# A helical minibinder against a bacterial glyoxalase-family protein

The binder covers a stretch of β-sheet rich in methionine and aromatic side chains, together with the helices and loops beside it. This surface belongs to a bacterial glyoxalase/fosfomycin resistance/dioxygenase domain-containing protein.

Target sequence: MAAINPYLNFDGNTEEVFNFYKSVFGGEFEMVSRFDTMPEEYWPDQSEINKIMHISLPIGGGSFLMDSDRPACYGPVNKGDHAYIAIKADSEEEATKLFNGLSAGGVVTMPLAKAFWGDFFGMFNDKFGVQWMISYAYDNK

Starting binder, 68 residues: SEVPELKKMIIGVYMMKQFAKSLLRIMLKYGELNEEEYEEYLNLVDEFMDAIIEQLSEMMDEAKKEMQ

Computed backbone of the complex, before any changes:
């Protein structure tokens, strides 16, 4: 059975972003590495050596969020509006906790509520521009 | 003119190496690998990625000489 683990890129603020995600999802980072672990001859710009080369955060259900700060030599990140990360929560309480936590400081585009198809559902862009859907499927929907 | 592109490639291989190691840690965490298999695959990732980095580094050194 195939699984998906989202891999994000940011223009240098991954540490701030992932500390925020950790504060909402809980747990600990599985791996954190920075560009200064490379031999010095290959370092990107001096301002980038302490930025995140790779980070992973377990978010439950066997899923991970992963990310890298994009080196400036690769050009800027284009955040677009065509992709969402959809979370299937295990309860209304979990859906509410994740929705409220992740949407803090962002923009709610669909308030968390029982949708016409029966799920507890909401949509938002978080404060770092990542687009999310949170859903919970009731047993008797 | 090739030196910046080759350095960019080397940075990318280091990033891919960390990603590959992260996947191995995930597999260990969820019981898809035991500790011996994990260490074996870590060594294979190192060998493979380091060989690529060495090749790109040699190409970069050659390109630097051509700029002289």

The binder's first helix makes most of the contacts, running from target Y42 and Y74, across M53 and H54, to E30 and F64. Its second helix also reaches target Y42. All structures and binding changes described here are computational predictions, untested in the laboratory. Each variant is built on and compared with the baseline, the best design up to that point.

## The first helix over the sheet

Under K8F and G12F, predicted binding to the target is worse. Both positions keep their backbone hydrogen bonds to target Y74, but the rings find no new partners, and binder Y14 loses contact with target Y42. The starting design remains the baseline.

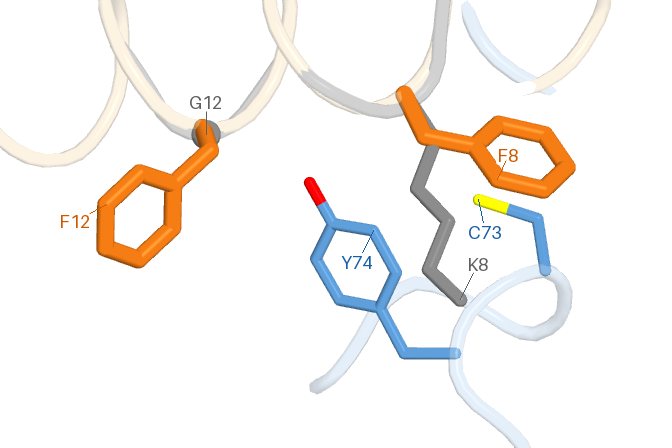
K8F and G12F beside target C73 and Y74, with old side chains in gray, new ones in orange and target residues in blue. The close-ups each come from a single predicted structure, whose polar contacts are dashed; the text follows the consensus of the predictions, so the two can differ.

For Q18E, F19L and E35Q, modelled binding moves in neither direction. Binder E18 adds a hydrogen bond to target S33 and contact with M31, L19 still meets target Y7 and M66, and binder position 35 stays off the interface. The added contacts bring no net gain, and the mutations are not kept.

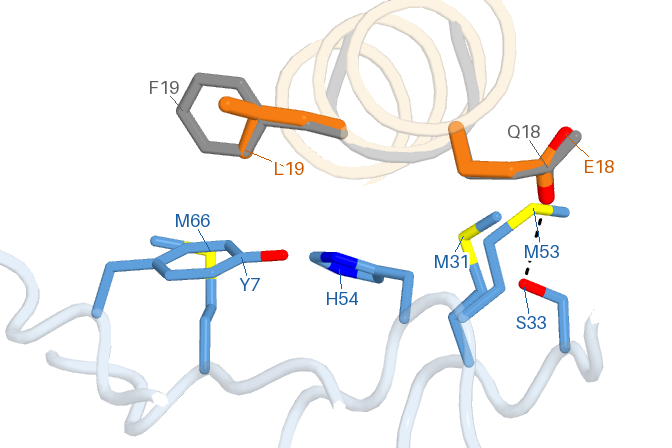
Q18E and F19L with target Y7, M31, S33, M53, H54 and M66.

With M15H, Q18V and F19L, the prediction is far worse. Binder H15 hydrogen-bonds to target Y7 and the M53 backbone but gives up methionine's packing against target F35 and P71. The smaller V18 and L19 lose target S33 and M66, respectively. The polar bonds seem not to repay the lost packing.

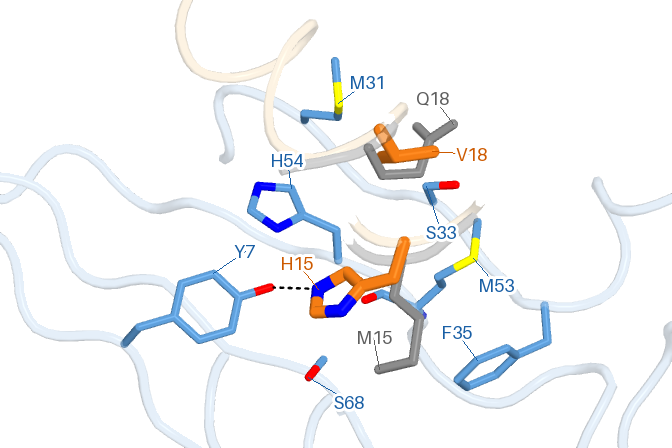
M15H and Q18V among target Y7, S33, F35, M53 and H54.

Under G12P and R25T, binding is predicted to weaken. Binder T25 still touches target E30 but lacks arginine's salt bridge, its hydrogen bond to the E30 backbone and its reach to M31. Binder P12 rests against target Y74 without the former hydrogen bond, and M15 loses target P71. Either the lost charge pair or proline's strain on the helix could be responsible.

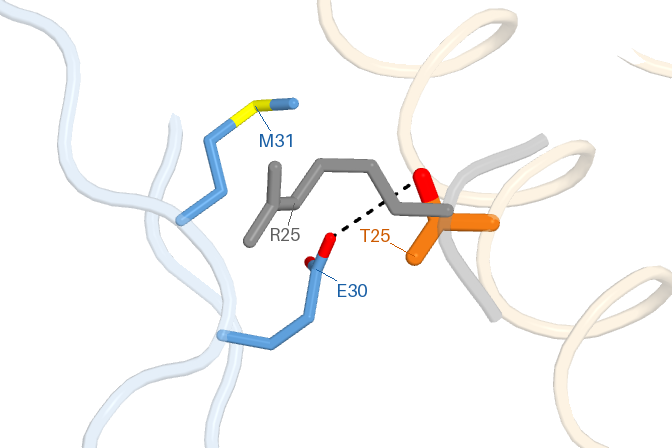
R25T beside target E30 and M31.

For M15E, F19L and K21E, the predicted direction is steeply downward. Binder E15 loses target P71 and L19 loses target M66, although E21 settles against target M31 and Q18 bonds to target S33. A likely cost is placing a carboxylate against the nonpolar target residues F35 and M53.

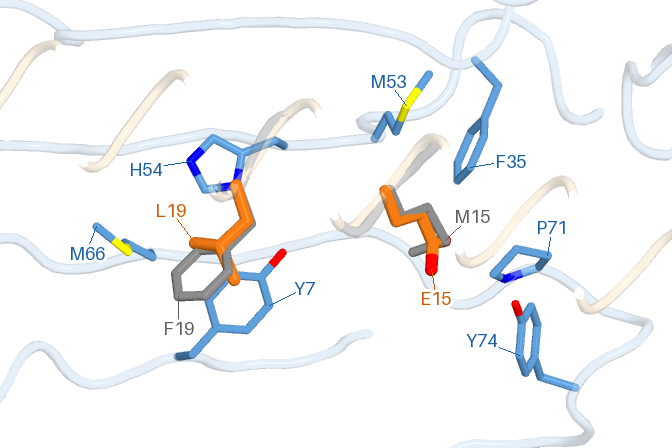
M15E and F19L with target Y7, F35, M53, M66 and P71.

M15Q with K21F is computed to bind worse. Binder Q15 hydrogen-bonds to target S68 and the M53 backbone but loses P71, while F21 leans on target M31. Every polar replacement of M15 so far accompanies a decline, suggesting a nonpolar preference, though none is tested alone.

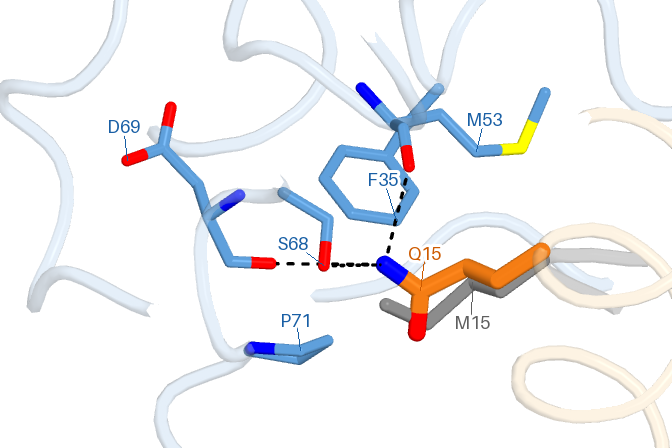
M15Q among target F35, M53, S68, D69 and P71.

## The target's helical rim and adjoining sheet

Under I10A, G12W and S57D, predicted binding is essentially unaffected. Binder A10 still contacts target Y42, and W12 only grazes target Y74. Binder D57 engages target Y42 more fully but sits near the like charge of E41, and binder Y14 loses that tyrosine. Gains and losses may cancel, and the baseline stands.

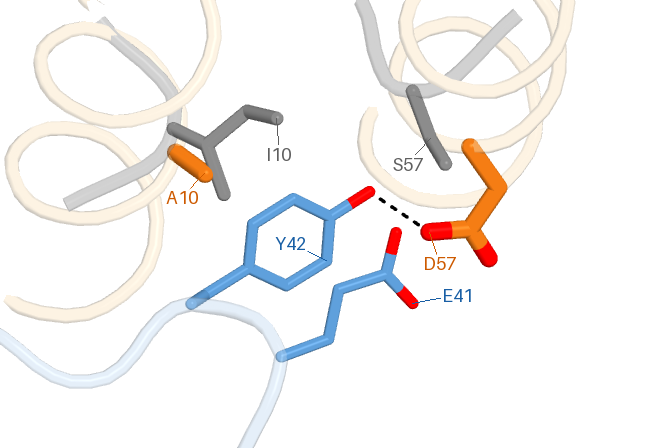
S57D and I10A beside target E41 and Y42.

For K8E, I10L, K29G and I53R, modelled binding goes down. Binder G29 forfeits the salt bridge to target E30 and contact with F64, and E8 no longer packs against target Y74. Binder L10 retains target Y42, whereas Y14 loses it and R53 finds no stable partner. With other contacts shifting too, no single cause stands out.

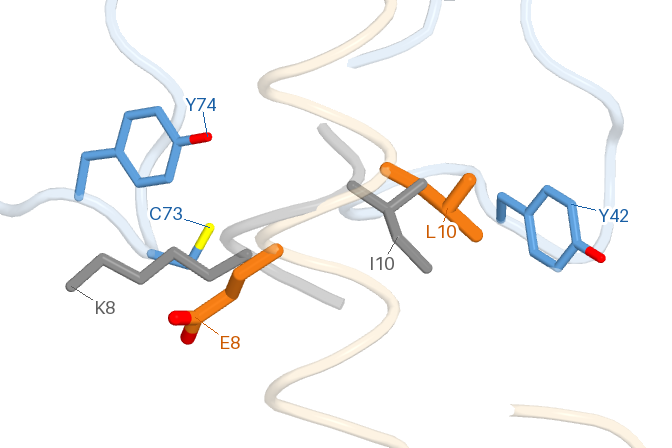
K8E and I10L with target Y42, C73 and Y74.

With I11N and Q18L, the prediction is far worse. The binder cannot be placed reliably, so there are no new contacts to interpret. In the baseline, I11 lies against target M38 and P44, a nonpolar patch that plausibly suits asparagine poorly.

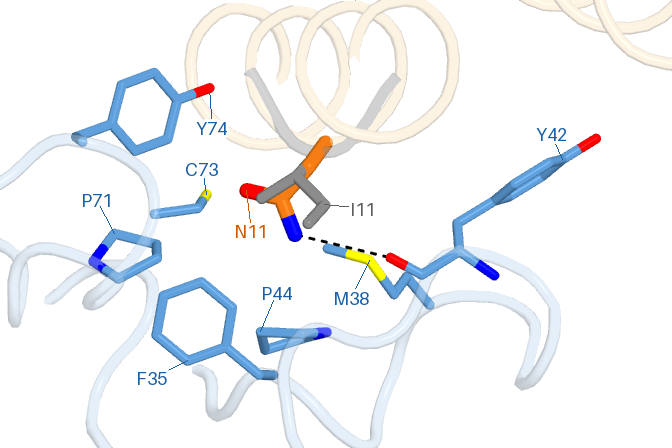
I11N with target F35, M38, Y42, P44, P71 and Y74.

Under K8L, Q18L, F19L and R25L, expected binding is worse. Binder L8 and L18 preserve the earlier contacts, but L19 loses target M66. Binder L25 loses target M31 and, being nonpolar, the salt bridge and hydrogen bond to E30. As with R25T, this hints that arginine's length and charge matter here.

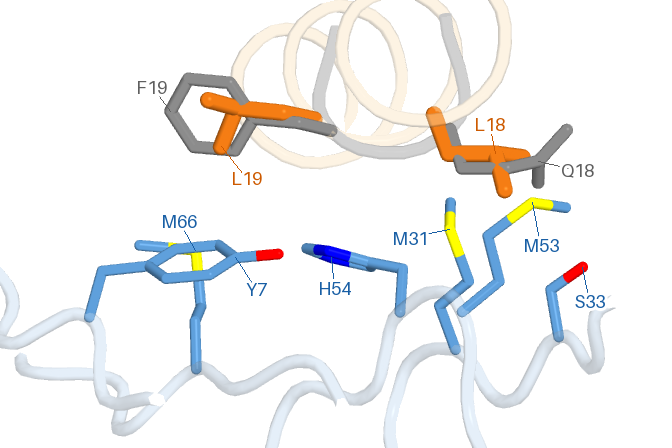
Q18L and F19L over target Y7, S33, M53, H54 and M66.

## The strands around target H54

For S22D and E32Y, the predicted direction is upward. Binder D22 keeps serine's hydrogen bond to target H54, adds another to S56 and contacts M31. This apparently outweighs the nearby negative charge of target E30 and the loss of binder R25's packing against it. Binder Y32, in a loop, makes no lasting target contact, so S22D is the likelier contributor. Both mutations enter the baseline.

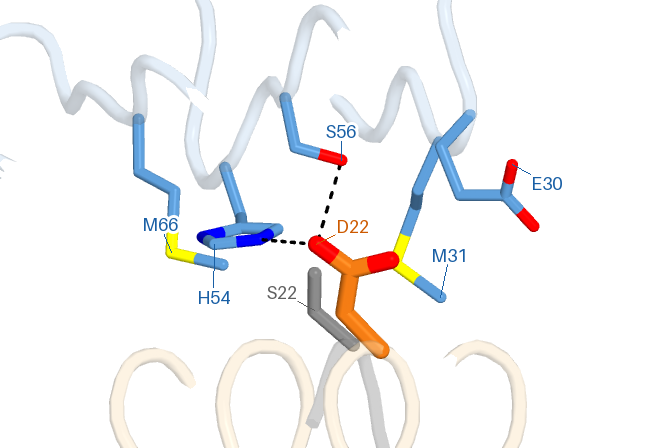
S22D among target E30, M31, H54, S56 and M66.

The combination K8Y, Q18L, K21R and I26V is computed to bind far worse. Binder Y8 loses packing against target Y74, and L18 exchanges target S33 for M31. Binder R21 only brushes target M31, while V26 retains target F64. These modest shifts do not explain so large a decline.

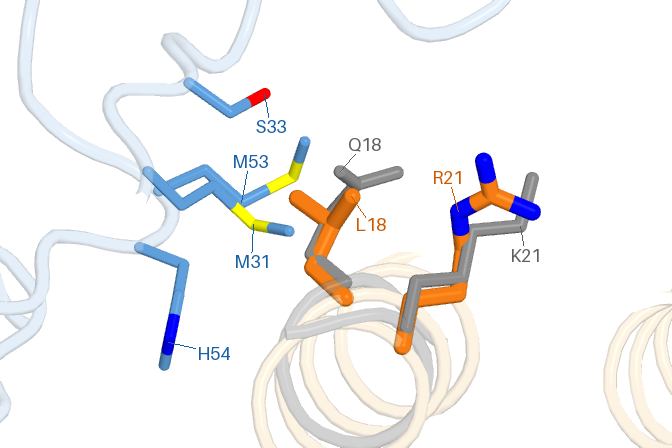
Q18L and K21R with target M31, S33, M53 and H54.

Under I10A, I11T, D22N and K29P, predicted binding is far worse. No dependable binding geometry emerges. Possible causes include a polar residue again replacing I11, the loss of charge at binder position 22, and a proline that both disturbs the helix and removes K29's salt bridge to target E30.

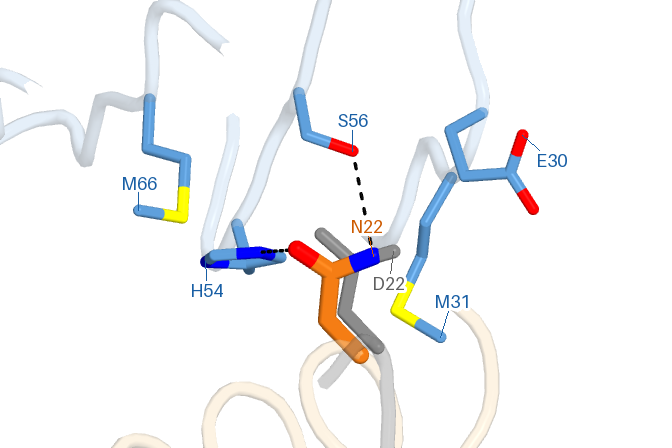
D22N with target E30, M31, H54, S56 and M66.

For F19L and K29Y, modelled binding declines. Binder L19 holds target Y7 and H54 but not M66. Binder Y29 gives up the salt bridge to target E30 for a glancing contact with F64. Binder R25 also loses its hydrogen bond to the target E30 backbone, although binder Y30 gains one to the target G62 backbone. The baseline is unchanged.

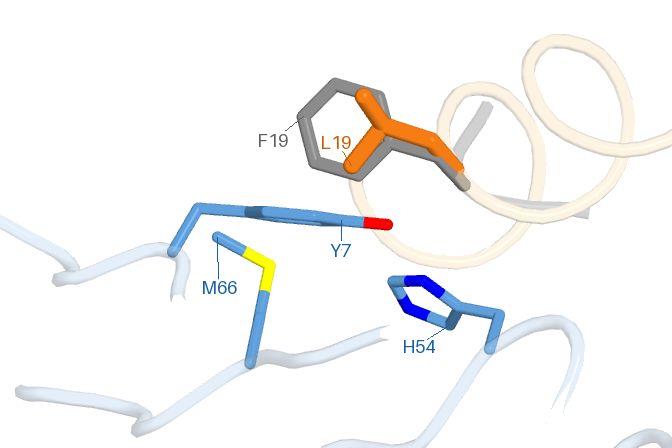
F19L against target Y7, H54 and M66.

## Target S33 and the ends of the interface

With Q18E, S57G and D61R, the prediction is better. Binder E18 again bonds to target S33 and contacts M31, and I11 gains target F35. Binder G57 drops its hydrogen bond to target Y42, but R61 supplies one and forms a salt bridge with target E41. Since an earlier variant containing Q18E shows no net change, the new charge pair is a plausible source of the gain, though it is not isolated. All three mutations are carried forward.

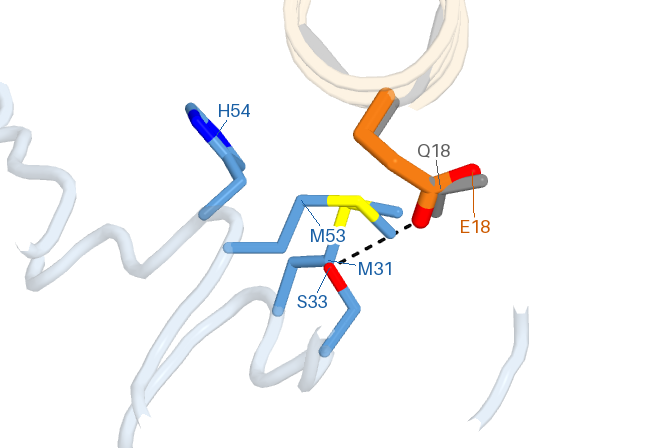
Q18E beside target M31, S33, M53 and H54.

Under K21I, K29Y, Y30N and K65R, binding is predicted to improve. Binder I21 gains nonpolar contact with target M31, Y29 trades the salt bridge to target E30 for packing against F64, and N30 leaves target F64 to hydrogen-bond with the G62 backbone. Binder R65 has no steady target partner. K29Y also appears in a worse variant, so its value may depend on context, perhaps on the room left by the smaller N30. All four mutations are kept.

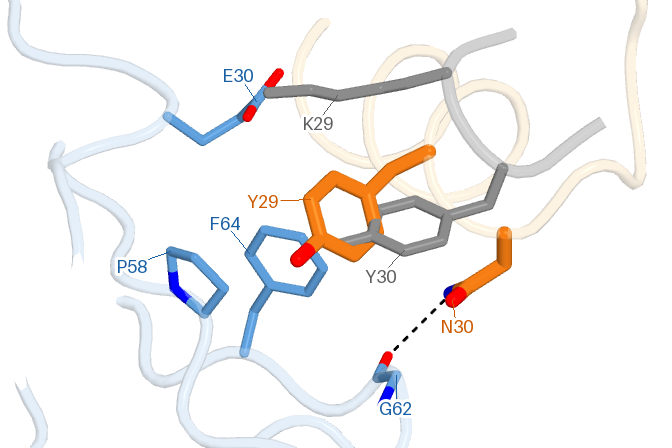
Y30N and K29Y with target E30, P58, G62 and F64.

## The interface as a whole

This last variant is the best overall, with predicted binding far better than the starting design's and a confidently modelled interface. It carries Q18E, K21I, S22D, K29Y, Y30N, E32Y, S57G, D61R and K65R.

Final binder: SEVPELKKMIIGVYMMKEFAIDLLRIMLYNGYLNEEEYEEYLNLVDEFMDAIIEQLGEMMREAKREMQ

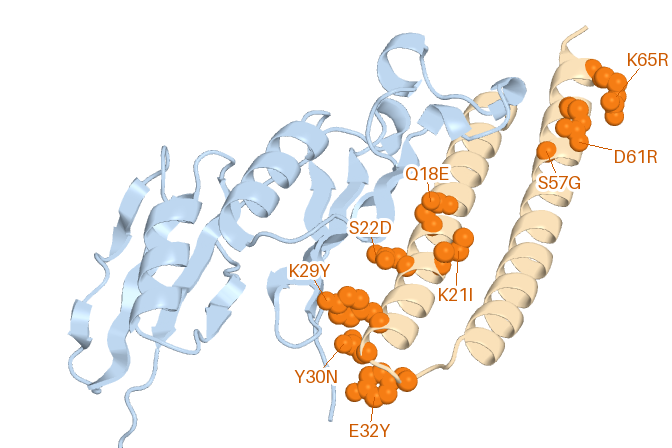
The final complex, with the target in pale blue, the binder in pale orange and side chains that differ from the start as orange spheres.

Because every variant combines mutations, preferences at single positions are inferences. The predictions favor a nonpolar core on the binder's first helix: I11 against target F35, M38 and P44, M15 against target F35, M53 and P71, and F19 against target Y7, H54 and M66. Farther along, I21 covers target M31, while I26 and Y29 cover target F64.

Around this core, they favor polar side chains with matched partners: carboxylates at binder position 18 for target S33 and at 22 for target H54 and S56, arginines at 25 and 61 for target E30 and E41, and asparagine at 30 for the target G62 backbone. They disfavor variants with polar residues at binder positions 11 or 15, proline in the first helix, a short uncharged residue at 25, or a replacement for K8. Leucine at 19 appears tolerated at best.